User: An isoleucine, flanked by a methionine and a leucine, stands out among the glutamates of this site on a PTS EIIA type-4 domain-containing protein from Eubacteriales. How does my 73-residue minibinder meet it?

Target: MHMRTVILASHGHLASGMKNTVEMILGEQEALKAFDAYTTPECNVHDTLEAMLRQSDGECVIVTDVLGGSVNKEAVVFAAQPGVRVITGMNLTLVATLLTEEELPLDELVRTGIAEAQASIQQPEFVSKEEDF

Starting binder: SKEKRKVRRALRNLQLAAADEISSGDAEEIEKAYAKIWEKLVKEFGEDAAKTVLKDLERYKRKNIKYAEKQQQ

Structure prediction before any mutation:
Amino acid sequence: MHMRTVILASHGHLASGMKNTVEMILGEQEALKAFDAYTTPECNVHDTLEAMLRQSDGECVIVTDVLGGSVNKEAVVFAAQPGVRVITGMNLTLVATLLTEEELPLDELVRTGIAEAQASIQQPEFVSKEEDF
Amino acid sequence: SKEKRKVRRALRNLQLAAADEISSGDAEEIEKAYAKIWEKLVKEFGEDAAKTVLKDLERYKRKNIKYAEKQQQ
């Protein structure tokens, strides 16, 4: 069985913060890795992503923070590899979808994750009564 | 199948909606949250369809309880 890896990569601590929040809701996720770029002076985005991909044993989805930023540009280089996909616009619902849709083929997983993330971004309605979930 | 995917999506959305209870650090609260999630799945899809994700639901509940116990150490 392939283990599918989700790599979160961000400028600063967004990736590790997202991993923490996701795991508070879904429990510990061995498939979820976080890379907080530019938190040290010697950070090398290319080399770090390359090492993380070598440690992966199967398909990988890399989720970045900002379209066209340096982290995203480096991640996109790796999308030429079979079984590697990149999504930008890191979002909690996106990450949860990628982790929980374990049986979707990779391209369908990417499309579904993007659709769920887009649907999750809303201006909430005012509710005059308090409701539980 | 499309039905199972709909139930799985609903489970995920209910877990996200129950973030406060699931992340509470309290096993009793987590148990109550998943019992309520189960009731909502059965109400929306019927018991047979809801059962297609029961193993996943129980697995996530166990993981959430384990996470809560780890935080108390």

Model: Binder helix 1 covers that isoleucine, I25, and offers arginines to the target's acidic residues. Helix 2 meets the target's terminal F133, and helix 3 runs past target E23 to E28. All structures and binding outcomes here are computed, and none is measured.

User: The starting design is the baseline until something outranks it. What does R12I, in helix 1, do?

Model: It ranks worse. Binder R12 lies against target A96 and T97, hydrogen-bonds to T97 and T100, and forms salt bridges with E101 and E116. Isoleucine cannot make those polar links, a likely cause, though the variant has no reliable placement to inspect.

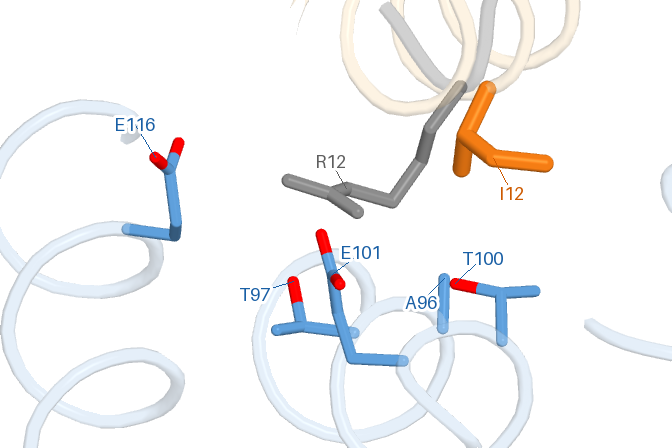
R12I near target A96, T97, T100, E101 and E116, with the old side chain gray, the new one orange and target residues blue. Here and below, any dashes link polar atoms that lie close in one sampled model; the description keeps to bonds found in a majority of the models.

User: What about R9N+K36F, in helices 1 and 2?

Model: The predicted effect is negative. Binder R9 pairs with target E116, while binder K36 hydrogen-bonds to the backbone of target F133. Both changes remove positive charge facing an acidic partner, but the new arrangement is uncertain and neither can be singled out.

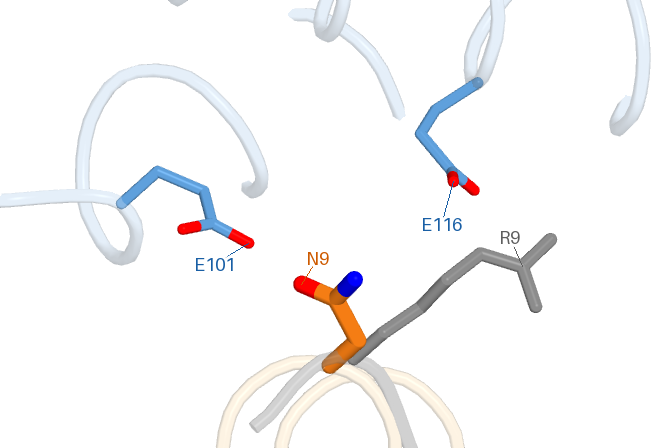
R9N with target E101 and E116.

User: And N64T, in helix 3?

Model: It ranks better and becomes the baseline. Asparagine hydrogen-bonds to the backbone of target I25, whereas threonine rests against the target loop at L26 and G27. Binder K63 and Y67 also gain contact with target G27 and E28, respectively. The short, branched side chain may seat the helix more snugly.

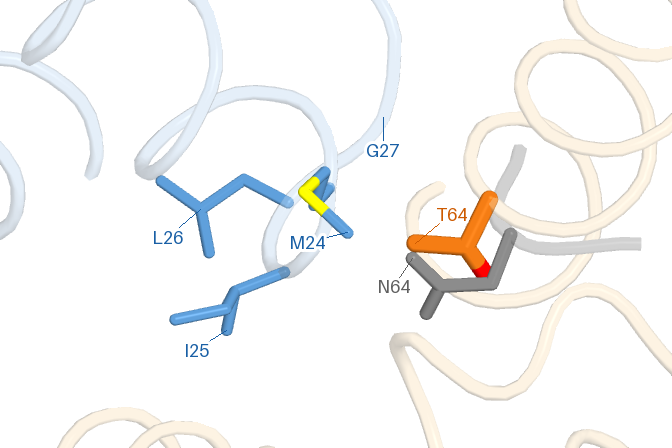
N64T with target M24, I25, L26 and G27.

User: How does Y67L fare, a turn further along?

Model: It is expected to be a weaker binder. Tyrosine hydrogen-bonds to target N20 and spreads across E23, M24 and E28, while leucine only grazes E23 and M24. The salt bridge from binder K70 to target E28 also goes. This patch seems to suit a broad ring with a polar tip.

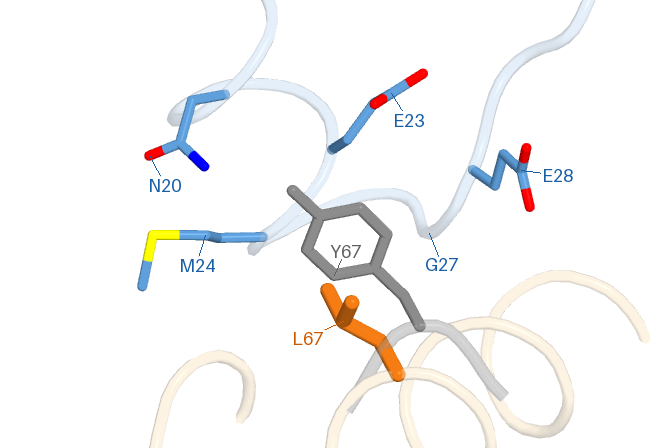
Y67L with target N20, E23, M24, G27 and E28.

User: What comes of S23K+Y34V, in helices 1 and 2?

Model: The pair ranks worse. Lysine keeps serine's contact with target M24, and valine loses tyrosine's faint touch on target I25. Further off, binder R8 lets go of target E101 and E103, and binder R12 loses its hydrogen bond to target T100. Either change might be shifting helix 1.

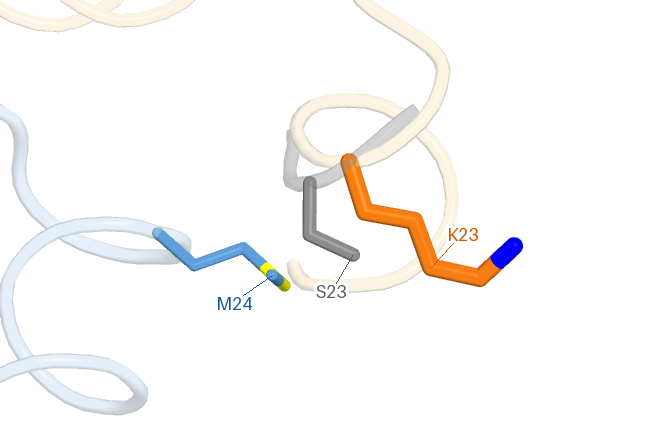
S23K with target M24.

User: What does a round with Q15Y+L16T, both in helix 1, show?

Model: That design ranks far worse. Tyrosine makes fuller contact with target L26, but threonine only skims target L92, where leucine lies against both I25 and L92. Binder R8 and R12 lose polar links too. Reduced hydrophobic cover is a plausible cause, although the bulky tyrosine could contribute.

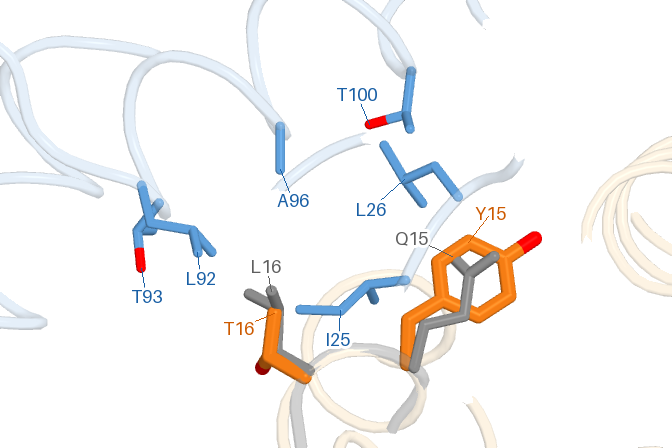
Q15Y+L16T with target I25, L26, L92, T93, A96 and T100.

User: And R12E+A18V, on the same helix?

Model: The predicted effect is strongly negative. In the baseline, binder R12 pairs with target E101, and binder A18 touches target F133. A glutamate would probably be repelled by target E101 and E116, but the variant cannot be placed with confidence, and valine's share is unknown.

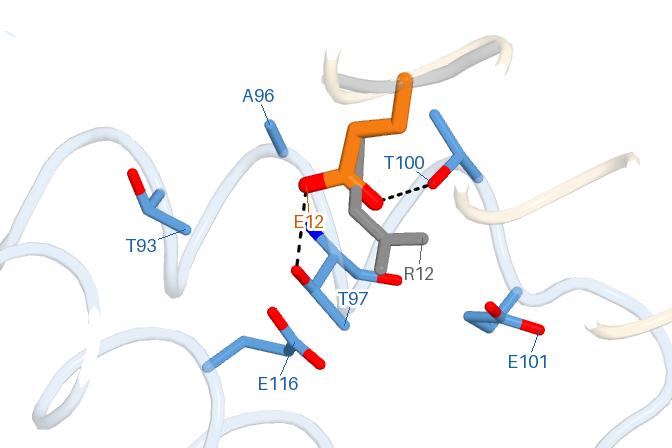
R12E with target T93, A96, T97, T100, E101 and E116.

User: What happens with A17K, also in helix 1?

Model: It ranks about the same, so the baseline stays. Alanine and lysine each just brush target F133, and the added charge finds no steady partner.

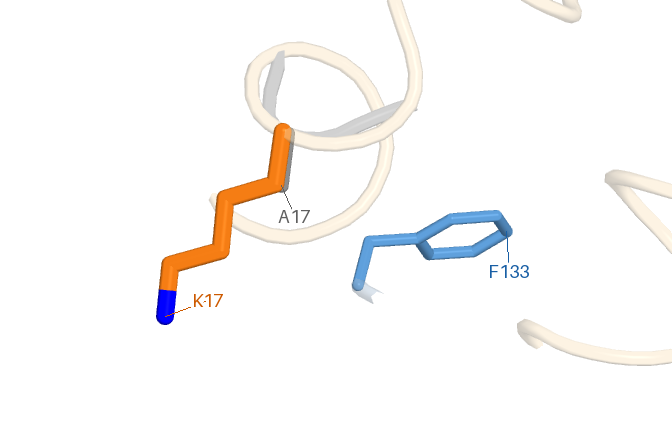
A17K with target F133.

User: How about R8F+K70L, in helices 1 and 3?

Model: This is expected to be a much weaker binder. Phenylalanine leans on target T100, replacing arginine's contact with E101 and salt bridge to E103. Leucine gives up lysine's salt bridge to target E28, and binder R59 loses its own to target E102. Shedding charge pairs on both sides of the site probably explains the drop.

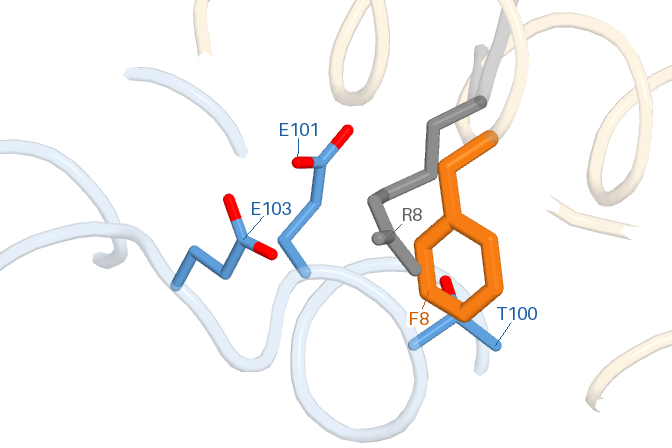
R8F with target T100, E101 and E103.

User: What about R5Q+T64N, which alters helix 1 and restores the original asparagine?

Model: It ranks worse. Arginine lies along target L104 and pairs with E108, both of which glutamine hardly reaches. Asparagine returns to the backbone of target I25, giving up L26 and G27. That fits the earlier preference for threonine, though the cost of R5Q is not isolated.

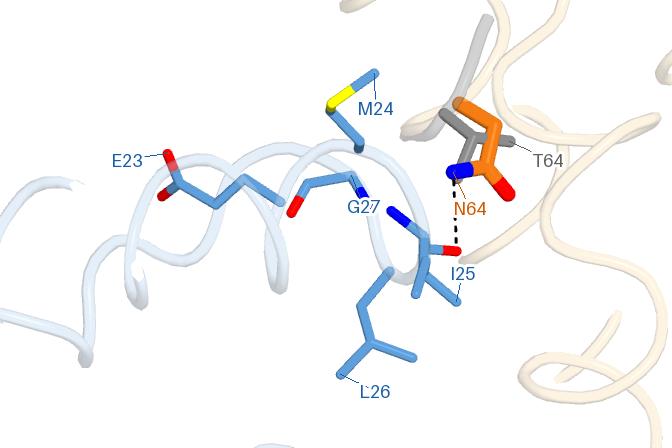
T64N with target E23, M24, I25, L26 and G27.

User: And R8Q+I37W, in helices 1 and 2?

Model: Their predicted effect is negative. Glutamine leaves target E101 and E103 for a light touch on T100, and tryptophan fails to keep isoleucine's contact with target F133. Charge at binder position 8 may matter, but both of its replacements come with a second change.

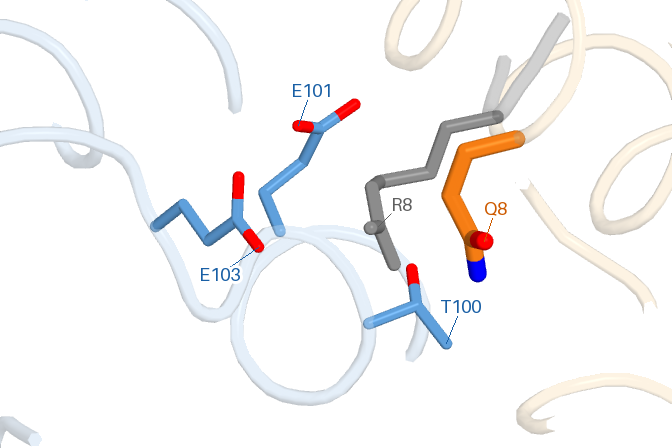
R8Q with target T100, E101 and E103.

User: Where does I22M+Y60M, in helices 1 and 3, land?

Model: About level with the baseline, and it is not kept. Binder M22 covers target I25 as isoleucine does, while position 60 switches from target L26 to T100. Flexible, nonpolar methionine seems an adequate substitute in this pairing.

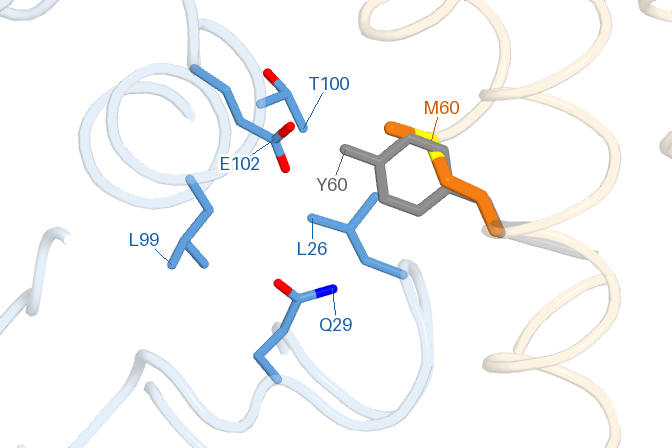
Y60M with target L26, Q29, L99, T100 and E102.

User: What does R5K+Y67K do?

Model: A weaker binder is expected. Binder K5 preserves the contacts with target L104 and E108, but binder K67 retains only target M24, losing E23, E28 and the hydrogen bond to N20. Together with Y67L, this suggests the missing tyrosine is the likelier cause.

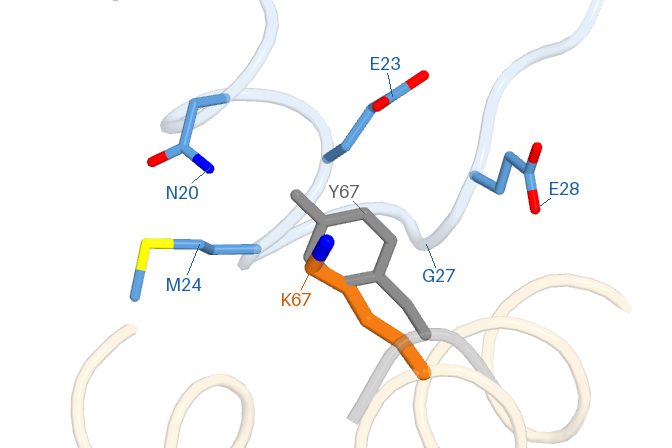
Y67K with target N20, E23, M24, G27 and E28.

User: And R12K by itself?

Model: The predicted effect is neutral, and arginine stays. Lysine still lies against target A96 and T97 and hydrogen-bonds to T97, with a salt bridge to E116 instead of E101. Set beside isoleucine and glutamate, it suggests that this position needs a long, positive side chain.

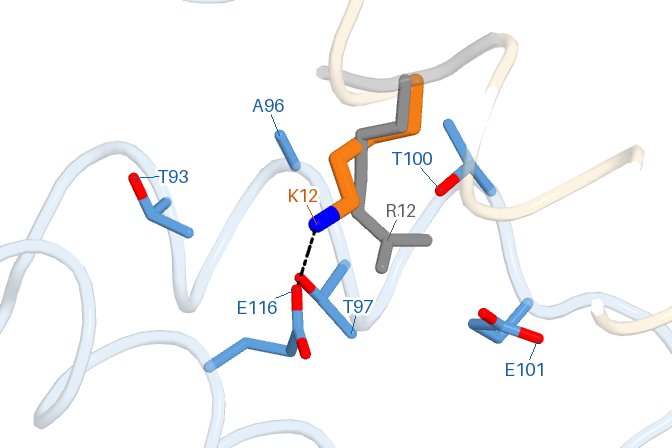
R12K with target T93, A96, T97, T100, E101 and E116.

User: How does a round with N13Q+Q15M, in helix 1, turn out?

Model: It ranks better, and both changes join N64T in the baseline. Binder Q13 just reaches target E116, where asparagine has no stable contact. Binder M15 settles against target L26, which the old glutamine only skims. A closer hydrophobic match may help, though the two changes are not separated. Binder A18, E21 and K36 stop resting on target F133, so those contacts look dispensable.

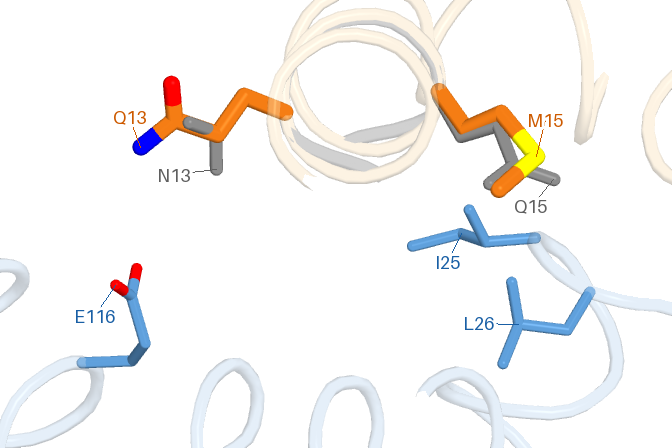
N13Q+Q15M with target I25, L26 and E116.

User: What about the charge reversal K66E, in helix 3?

Model: The ranking hardly moves, so it is not adopted. Binder Q13 gains a hydrogen bond to target E116, but neither residue at position 66 engages the target, presumably why the reversal is tolerated.

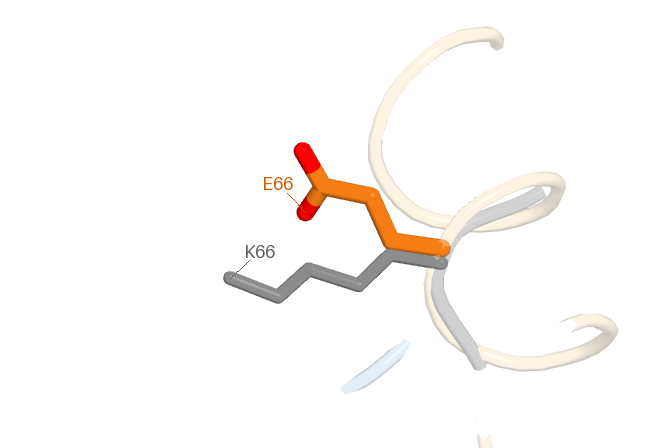
K66E, with no target residue close enough to draw.

User: And K4E+K63L, in helices 1 and 3?

Model: Predicted binding is about unchanged, and the baseline holds. Glutamate loses the salt bridge from binder K4 to target E103. Leucine sits against target G27, replacing lysine's glancing contacts from L26 to Q29. The effects could be small, or they could cancel.

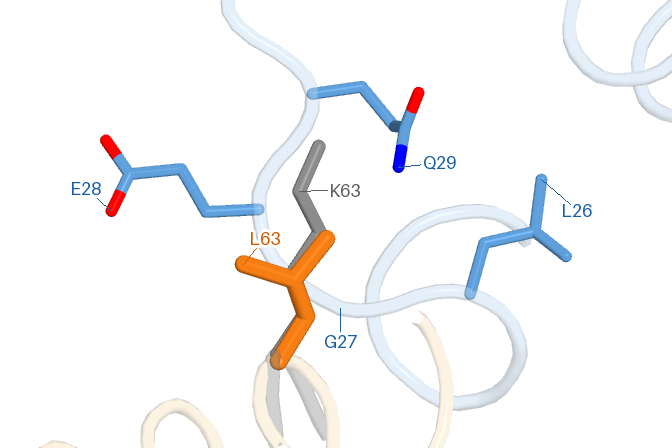
K63L with target L26, G27, E28 and Q29.

User: What does K63L do alone?

Model: It also ranks about the same and is left out. Leucine again meets target G27, and several contacts with target F133 return without evident benefit. Comparing the two rounds suggests that binder K4's salt bridge adds little.

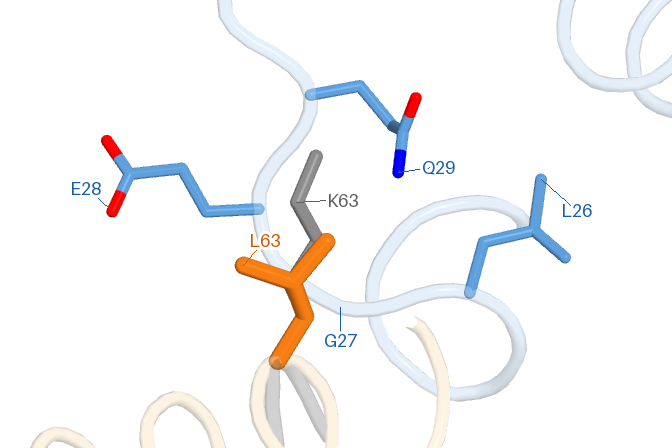
K63L alone, with target L26, G27, E28 and Q29.

User: What about Q13M+L16A, in helix 1?

Model: It ranks far worse. Methionine loses glutamine's slight contact with target E116, and alanine loses leucine's hold on target I25. Both designs that shrink binder L16 fall sharply, which suggests that nonpolar bulk matters there, although each carries another change.

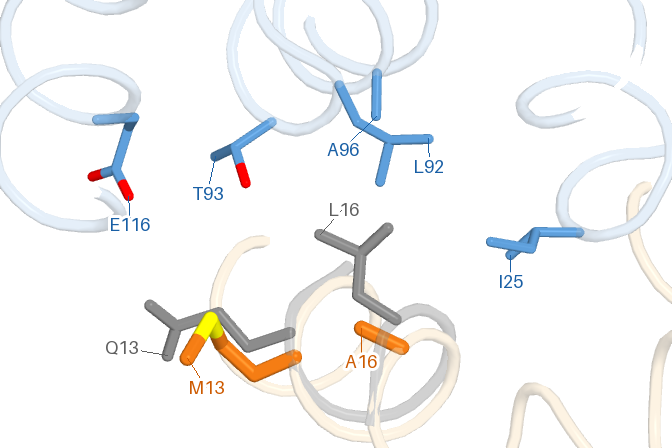
Q13M+L16A with target I25, L92, T93, A96 and E116.

User: Which design is best overall, and what does this target want?

Model: The design with N13Q+Q15M+N64T is best. It ranks far better than the start, and its interface is predicted with moderate confidence.

Final binder: SKEKRKVRRALRQLMLAAADEISSGDAEEIEKAYAKIWEKLVKEFGEDAAKTVLKDLERYKRKTIKYAEKQQQ

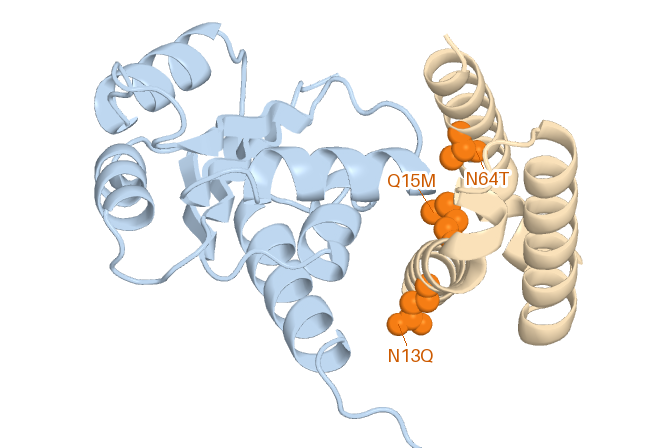
The final complex, with the target pale blue, the binder pale orange and the side chains changed by N13Q+Q15M+N64T as orange spheres.

The predictions favor nonpolar cover over target M24, I25 and L26, with positive charges facing the surrounding glutamates. On the binder, single changes give the clearest preferences: arginine or lysine at 12 beside target T97, threonine at 64 against target L26, and tyrosine at 67 spanning target N20 to E28.

Paired changes give softer support to binder L16 over target I25, to binder M15 on target L26 together with binder Q13, and to positive side chains at binder positions 5, 8, 9 and 70.

The predictions argue against removing or reversing the charge at binder position 12, shrinking L16, or trading Y67 for leucine or lysine. Binder positions 4, 17, 22, 60, 63 and 66 tolerate the replacements tried, and extra contact with target F133 brings no clear predicted gain.